The target is ribonuclease P protein component 1 from a Euryarchaeota archaeon.

Target sequence: MSDIINLPWLSHEISITDSSDPGLIGISGKVINETRRTIEVRTRSSEIIIPKDIVTFTINSEREIVGSSVTQRPEDRIGRRYH

Starting antibody Fv, with heavy (H:) and light (L:) chains each numbered sequentially and target residues left unprefixed: VH: EVQLQESGPGLVKPSQSLSLTCTVTGYSITEEGTWNWLRQLPGNKLEWMGYINYSGRTKYNPSLKRRISITRDTSKNQFFLQLNSVTTEDTATYYCARLNYNREDPDDYWGQGTSVTVSS VL: DIQMTQTTSSLSASLGDRVTISCRASQDIRDRLNWYQQKPDGTVKLLIYYTNNLQSGVPSRFSGSGSGTDYSLTISNLDQDDIATYFCQQFLTFPLTFGGGTKLEIK

Predicted complex (target, then binder):
């Protein structure tokens, strides 16, 4: 079974469900880039860079991911064992 | 149309717990959003108390952290405030609200408010 | 915590007037500022979000401006329906904090 945490996120829909930054809560759009510590999102009106370690989010409305647990480069995340 | 309505006792004795219910219609509390409690103290002092988000995670104002609990019943589409060990300083109008600060599509719905007096 | 200050607690003006309500933050809040209207019956409504964006259904005679620590709400062509208390609110960080309110009365 493929877990979304181990799949590529590029061009998929992201939704921010919680954050220590109130202005990030409810942001949604398409993932256009990912780095070790960030996710870049194209919203309806802009492109924003979101720090992974201050957000909880979903990809394609699947299970909630705690961003601080996925502070790896995309290639490392895809092969990594999470619990 | 999204509507929020507060309910609960209007009078609570000092040292007891204040318990309030917010009933939400027109939107599921398990869909996107934060479900907040706020209060207006004497002198127009609005205070954000905390929220429970649509996945059930909570965040509280540090000023209330040891006394506050926010919970929900998703089957009734309700969320709850419990404030323990109240004093007369907790006399206020209490609001429930859905808040979202997304700059593209802010969703902001408030209940009508319910007055709670803490008195012997 | 970020303190929000509205130094004018009460304001009286005539129908048709233009008024400006000021709000100051204790630190730079980078435009993360909302304006709320509270009617005399206690109902609360978002007017302006993110400093200068008009919420849907709010008349265009309301406008917001400012940056850094200093923000303003302007109401043009005052109407009887504008009798209310107006609050600024920051959302740069939790806890969310509000100004003390400015009560507007029509004389």
């Amino acid at each position: 079974m493929s877990d979304i945490i181990n799949l590529p996120w590029l061009s998929h829909e992201i939704s921010i469900t919680d954050s220590s930054d109130p202005g990030l809560i409810g942001i949604s759009g398409k993932v256009i880039n990912e780095t070790r510590r960030t996710i870049e999102v194209r919203t309806r009106s802009s492109e924003i860079i979101i720090p992974k370690d201050i957000v909880t989010f979903t990809i394609n409305s699947e299970r909630e991911i705690v961003g601080s647990s996925v502070t790896q480069r995309p290639e490392d995340r895809i092969g990594r064992r999470y619990h | 149309e999204v509507q929020l309505q507060e309910s609960g006792p209007g009078l609570v004795k000092p040292s007891q717990s204040l318990s309030l219910t917010c009933t939400v219609t027109g939107y599921s509390i398990t869909e996107e959003g934060t479900w907040n409690w706020l209060r207006q103290l004497p002198g127009n002092k609005l205070e954000w108390m905390g929220y429970i988000n649509y996945s059930g995670r909570t965040k509280y104002n540090p000023s209330l952290k040891r006394r506050i609990s926010i919970t929900r019943d998703t089957s009734k589409n309700q969320f709850f405030l419990q404030l323990n060990s109240v004093t007369t300083e907790d006399t206020a109008t209490y609001y429930c609200a859905r808040l979202n600060y997304n700059r593209e599509d802010p969703d902001d719905y408030w209940g009508q408010g319910t007055s709670v007096t803490v008195s012997s | 915590d970020i303190q929000m200050t509205q130094t004018t607690s009460s304001l009286s003006a005539s129908l048709g007037d233009r008024v400006t309500i000021s709000c100051r933050a204790s630190q730079d809040i980078r435009d993360r500022l909302n304006w709320y209207q509270q009617k005399p019956d206690g109902t609360v409504k978002l007017l302006i979000y993110y400093t200068n964006n008009l919420q849907s259904g709010v008349p265009s005679r309301f406008s917001g401006s400012g940056s850094g620590t200093d923000y303003s709400l302007t109401i043009s062509n005052l109407d009887q329906d504008d009798i209310a208390t107006y609050f600024c609110q920051q959302f740069l960080t939790f806890p969310l904090t509000f100004g003390g309110g400015t009560k507007l009365e029509i004389k």

All structures and binding effects here are computed predictions, not laboratory measurements.

The first step swaps R to E at position H:57 and L to F at position L:92, and likely loses heavily on binding against the starting baseline. H:R57 in CDR-H2 forms a salt bridge with E64, while L:L92 only grazes D21 and P22. The variant has no reliable pose. Facing E64 with another acid is a plausible cause, but the swaps are not tested separately.

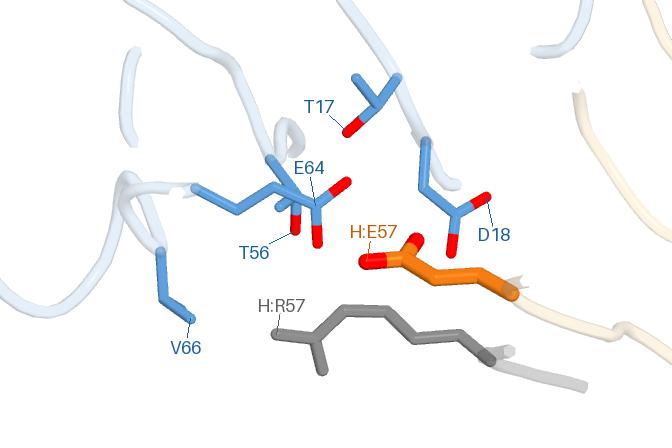
R to E at position H:57 near T56 and E64, with the old side chain gray, the new one orange and target residues blue. Dashes in these pictures mark polar contacts in a single prediction; some don't hold up in repeat predictions, and the text doesn't count them.

Next, E to L at position H:104 is expected to weaken the complex greatly. This CDR-H3 glutamate hydrogen-bonds to T43, S45 and the backbone of R44 and S45. Leucine's side chain can make none of these bonds, and no dependable binding mode emerges.

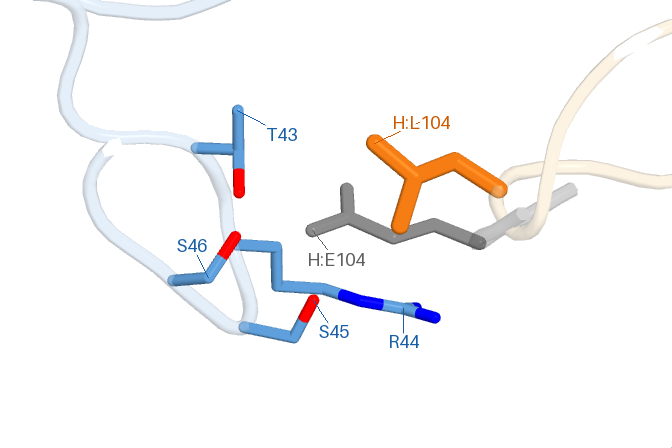
E to L at position H:104, beside target residues T43 to S46.

Binding is evaluated for E to H at position H:104, which is predicted to hurt it severely. The placement is again uncertain. Histidine is polar but lacks glutamate's negative charge and paired acceptor oxygens, so polarity alone seems insufficient for this loop.

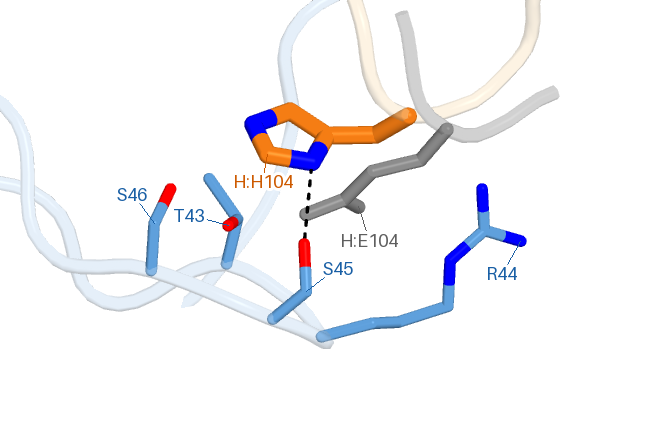
E to H at position H:104, with T43, R44, S45 and S46.

Relative to the baseline, K to R at position H:59 gives a better predicted binder. The CDR-H2 lysine only brushes D18, S19 and S20. Arginine forms a salt bridge with D18 and a hydrogen bond to the S19 backbone, probably because its broad guanidinium group can span both. The H:E104 backbone also gains a hydrogen bond to R44. This variant becomes the baseline.

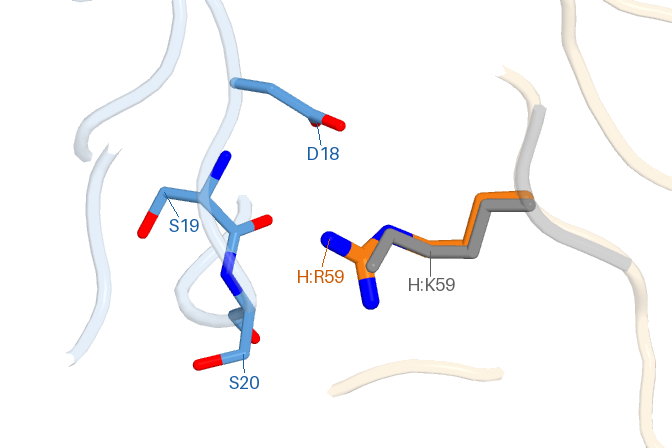
K to R at position H:59, near D18, S19 and S20.

The swap N to F at position H:102 is predicted to underperform the baseline by a wide margin. In CDR-H3, the asparagine hydrogen-bonds to the G26 backbone and rests against G26 and I27. Phenylalanine removes the amide and adds bulk, either of which may explain why the complex can no longer be placed reliably.

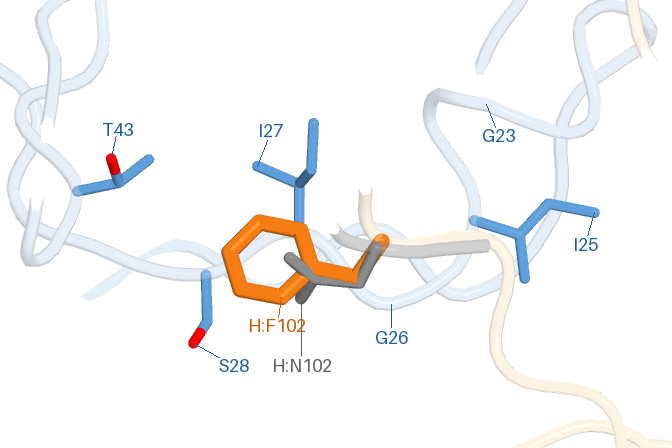
N to F at position H:102, near I25, G26 and I27.

Against the baseline, E to I at position H:104 with F to L at position L:94 likely loses badly on binding. In this baseline H:E104 has a salt bridge with R44 alongside its hydrogen bonds, and L:F94 in CDR-L3 covers S20, P22 and I25. The variant's pose is unresolved. Losing the glutamate could suffice, given the earlier steps, so the cost of the light-chain swap is unknown.

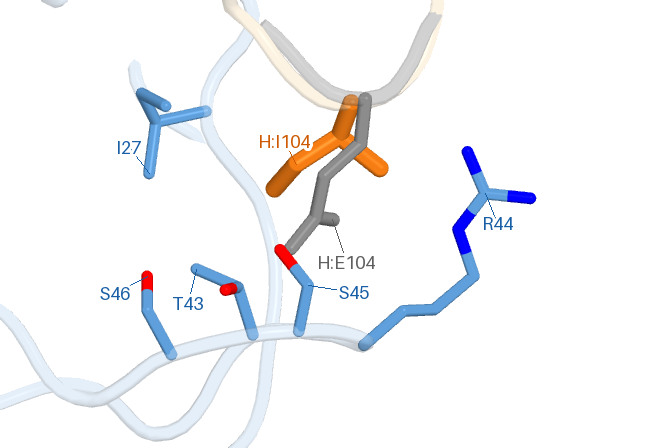
E to I at position H:104 near T43, R44 and S45, with the variant overlaid on the earlier design's pose.

T to A at position H:34 is expected to weaken the complex. The CDR-H1 threonine lies against I25, whereas alanine keeps no stable target contact and is presumably too short to reach.

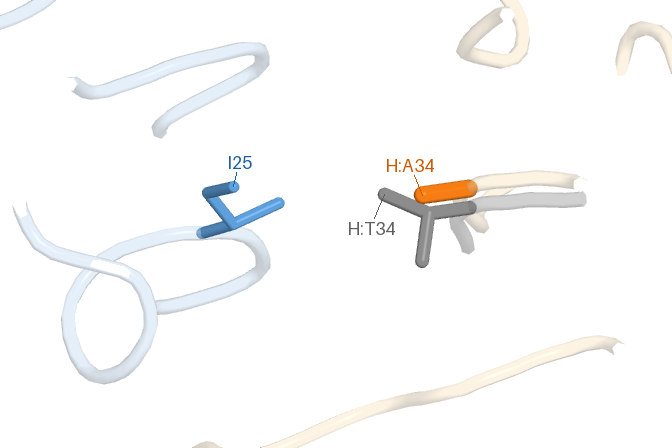
T to A at position H:34, with I25.

The following step evaluates S to D at position H:55, which hurts predicted binding. The CDR-H2 serine hydrogen-bonds to E64. Aspartate instead brings a negative charge close to that acid, suggesting repulsion. Elsewhere, H:E104 stops packing against T43.

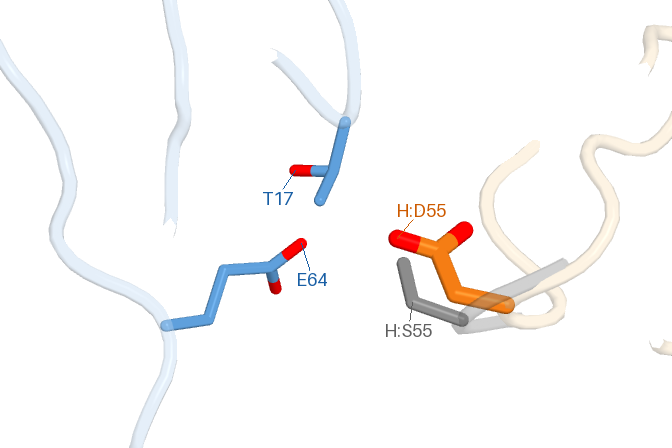
S to D at position H:55, near T17 and E64.

Relative to the baseline, R to L at position H:57 with F to L at position L:94 makes a much poorer predicted binder. No trustworthy pose is found. The arginine packs against T56 and E64 and pairs with the latter's charge, which leucine cannot do. The pair also removes the ring over S20, P22 and I25, so neither swap can be blamed alone.

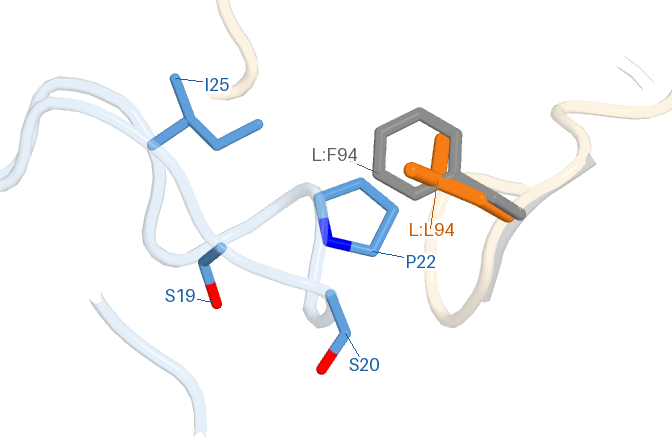
F to L at position L:94 near S20, P22 and I25, with the variant overlaid on the earlier design's pose.

The pair Y to R at position H:51 and Y to R at position L:50 is predicted to fall far below the baseline. H:Y51 hydrogen-bonds to D18 and packs against D18 and I25, while its replacement makes only a salt bridge with D18. In CDR-L2, L:Y50 skims G23 and L:R50 has no lasting contact. The new charge pair may not repay the lost aromatic packing, although the swaps are confounded.

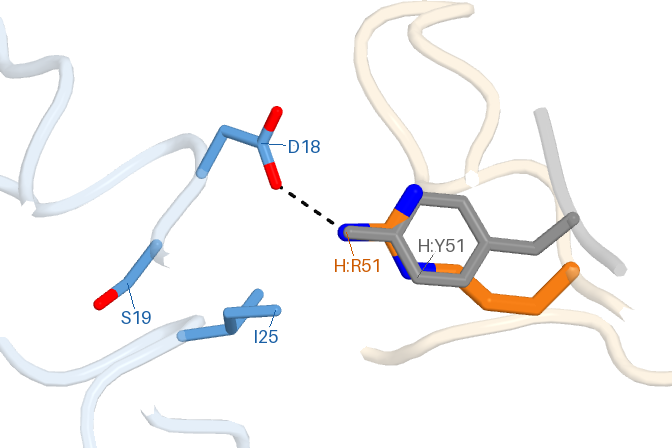
Y to R at position H:51, near D18, S19 and I25.

Against the baseline, T to Y at position H:34 likely loses on binding by a large margin. Tyrosine keeps the I25 contact and adds hydrogen bonds to the backbone of I16 and T17, so the contacts do not explain the loss. Together with the alanine result, it suggests a preference for intermediate size.

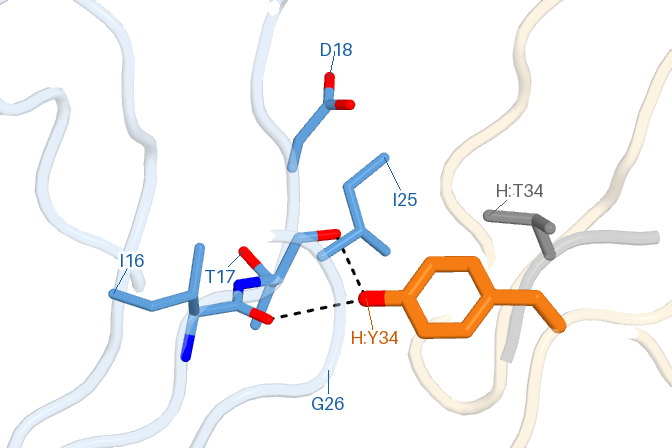
T to Y at position H:34, near I16, T17 and I25.

Y to W at position H:101 is expected to strengthen the complex. The CDR-H3 tyrosine makes only marginal contact with P22 and G23 in this baseline. Tryptophan packs against P22 and I25, its larger ring apparently covering this nonpolar patch better. H:Y54 gains a hydrogen bond to S15, while H:T34 loses its I25 contact. The swap joins H:R59 in the baseline.

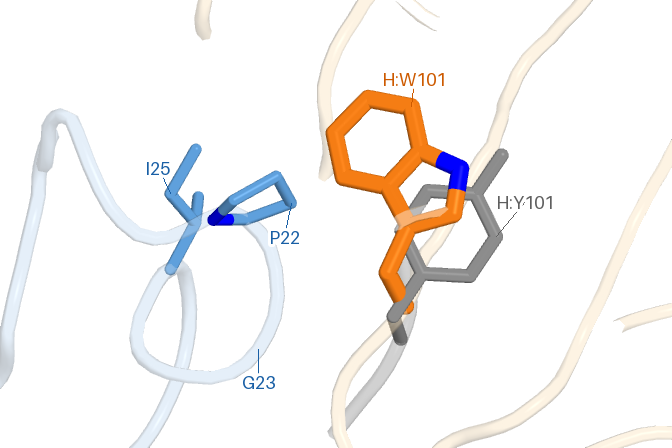
Y to W at position H:101, with P22, G23 and I25.

Binding is then evaluated for N to T at position H:102, which is predicted to hurt it sharply. The asparagine now hydrogen-bonds to the I25 backbone and contacts I27, and threonine keeps only the I27 contact. Since a bulky replacement and a compact one both fare badly, the amide's backbone bond is probably what matters.

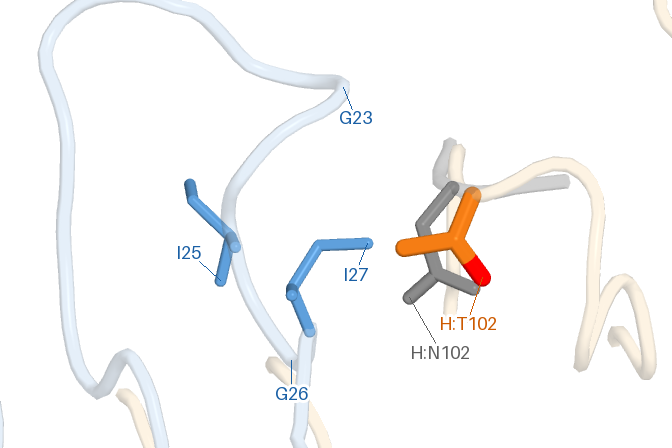
N to T at position H:102, near I25, G26 and I27.

Relative to the baseline, F to Y at position L:94 yields a far poorer predicted binder. Tyrosine retains S20 and P22 but loses I25. H:Y51 also loses I25, and the bonds from H:N53 to the T17 backbone and from H:Y54 to S15 disappear. New hydrogen bonds from H:E32 to S15 and H:N53 to D18, plus H:R59 packing against S20, do not compensate. The added hydroxyl may disturb the fit around I25.

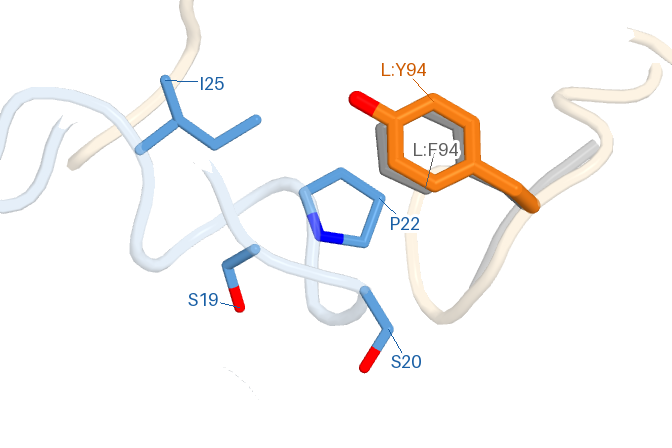
F to Y at position L:94, near S20, P22 and I25.

The pair E to P at position H:32 and N to T at position H:53 is predicted to outperform the baseline. H:E32 only grazes S15, G26 and S28, and proline has no persistent contact. H:T53 trades asparagine's bond to the T17 backbone for packing against D18. H:S55 gains contact with T17, while H:Y54 loses its bond to S15. Proline might stiffen CDR-H1, or threonine might seat CDR-H2 better, but neither is isolated. Both carry forward.

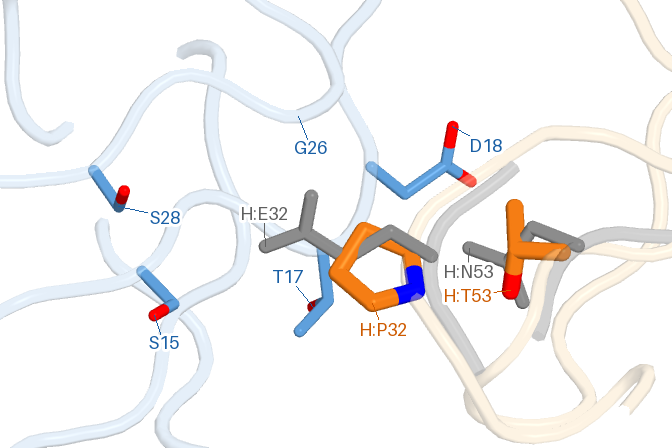
N to T at position H:53 and E to P at position H:32, near S15, T17, D18, G26 and S28.

Against the baseline, S to G at position H:55 with W to P at position H:101 likely loses on binding. Glycine gives up the T17 packing and the E64 hydrogen bond, leaving only a faint E64 contact. Proline keeps P22 but loses I25, and H:R57 no longer packs against E64. New contacts from H:N102 to G23 and H:E104 to I27 appear not to offset these losses, and either swap could be responsible.

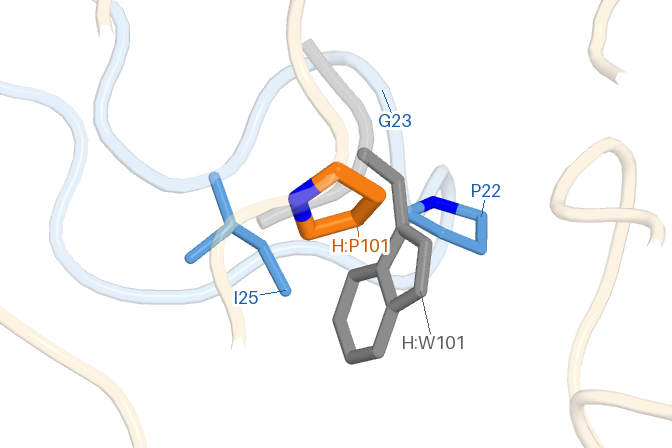
W to P at position H:101, with P22, G23 and I25.

The best design carries E to P at position H:32, N to T at position H:53, K to R at position H:59 and Y to W at position H:101. It is predicted to bind far better than the start, with a well-defined modelled interface in which H:T34 again contacts I25.

Final sequence: VH: EVQLQESGPGLVKPSQSLSLTCTVTGYSITEPGTWNWLRQLPGNKLEWMGYITYSGRTRYNPSLKRRISITRDTSKNQFFLQLNSVTTEDTATYYCARLNWNREDPDDYWGQGTSVTVSS VL: DIQMTQTTSSLSASLGDRVTISCRASQDIRDRLNWYQQKPDGTVKLLIYYTNNLQSGVPSRFSGSGSGTDYSLTISNLDQDDIATYFCQQFLTFPLTFGGGTKLEIK

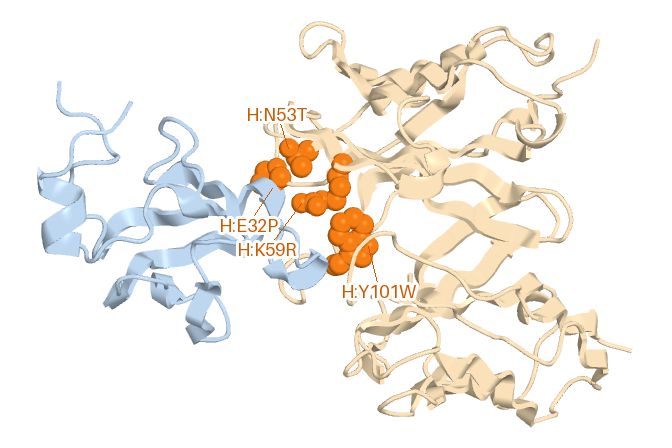
The final complex, with the target pale blue, the binder pale orange and side chains that differ from the start as orange spheres.

For this target, the predictions favor aromatic cover over P22 and I25, from tryptophan at H:101 and phenylalanine at L:94, with threonine at H:34 alongside. Around D18 they favor arginine at H:59, and the best design also has tyrosine at H:51 and threonine at H:53, the latter tested only with proline at H:32. E64 is met by serine at H:55 and arginine at H:57. CDR-H3 appears to need asparagine at H:102 for the I25–G26 backbone and glutamate at H:104 for the T43–S45 loop. The predictions disfavor acids near E64, replacing either of these polar CDR-H3 anchors, a hydroxyl on the L:94 ring, and very small or bulky residues at H:34.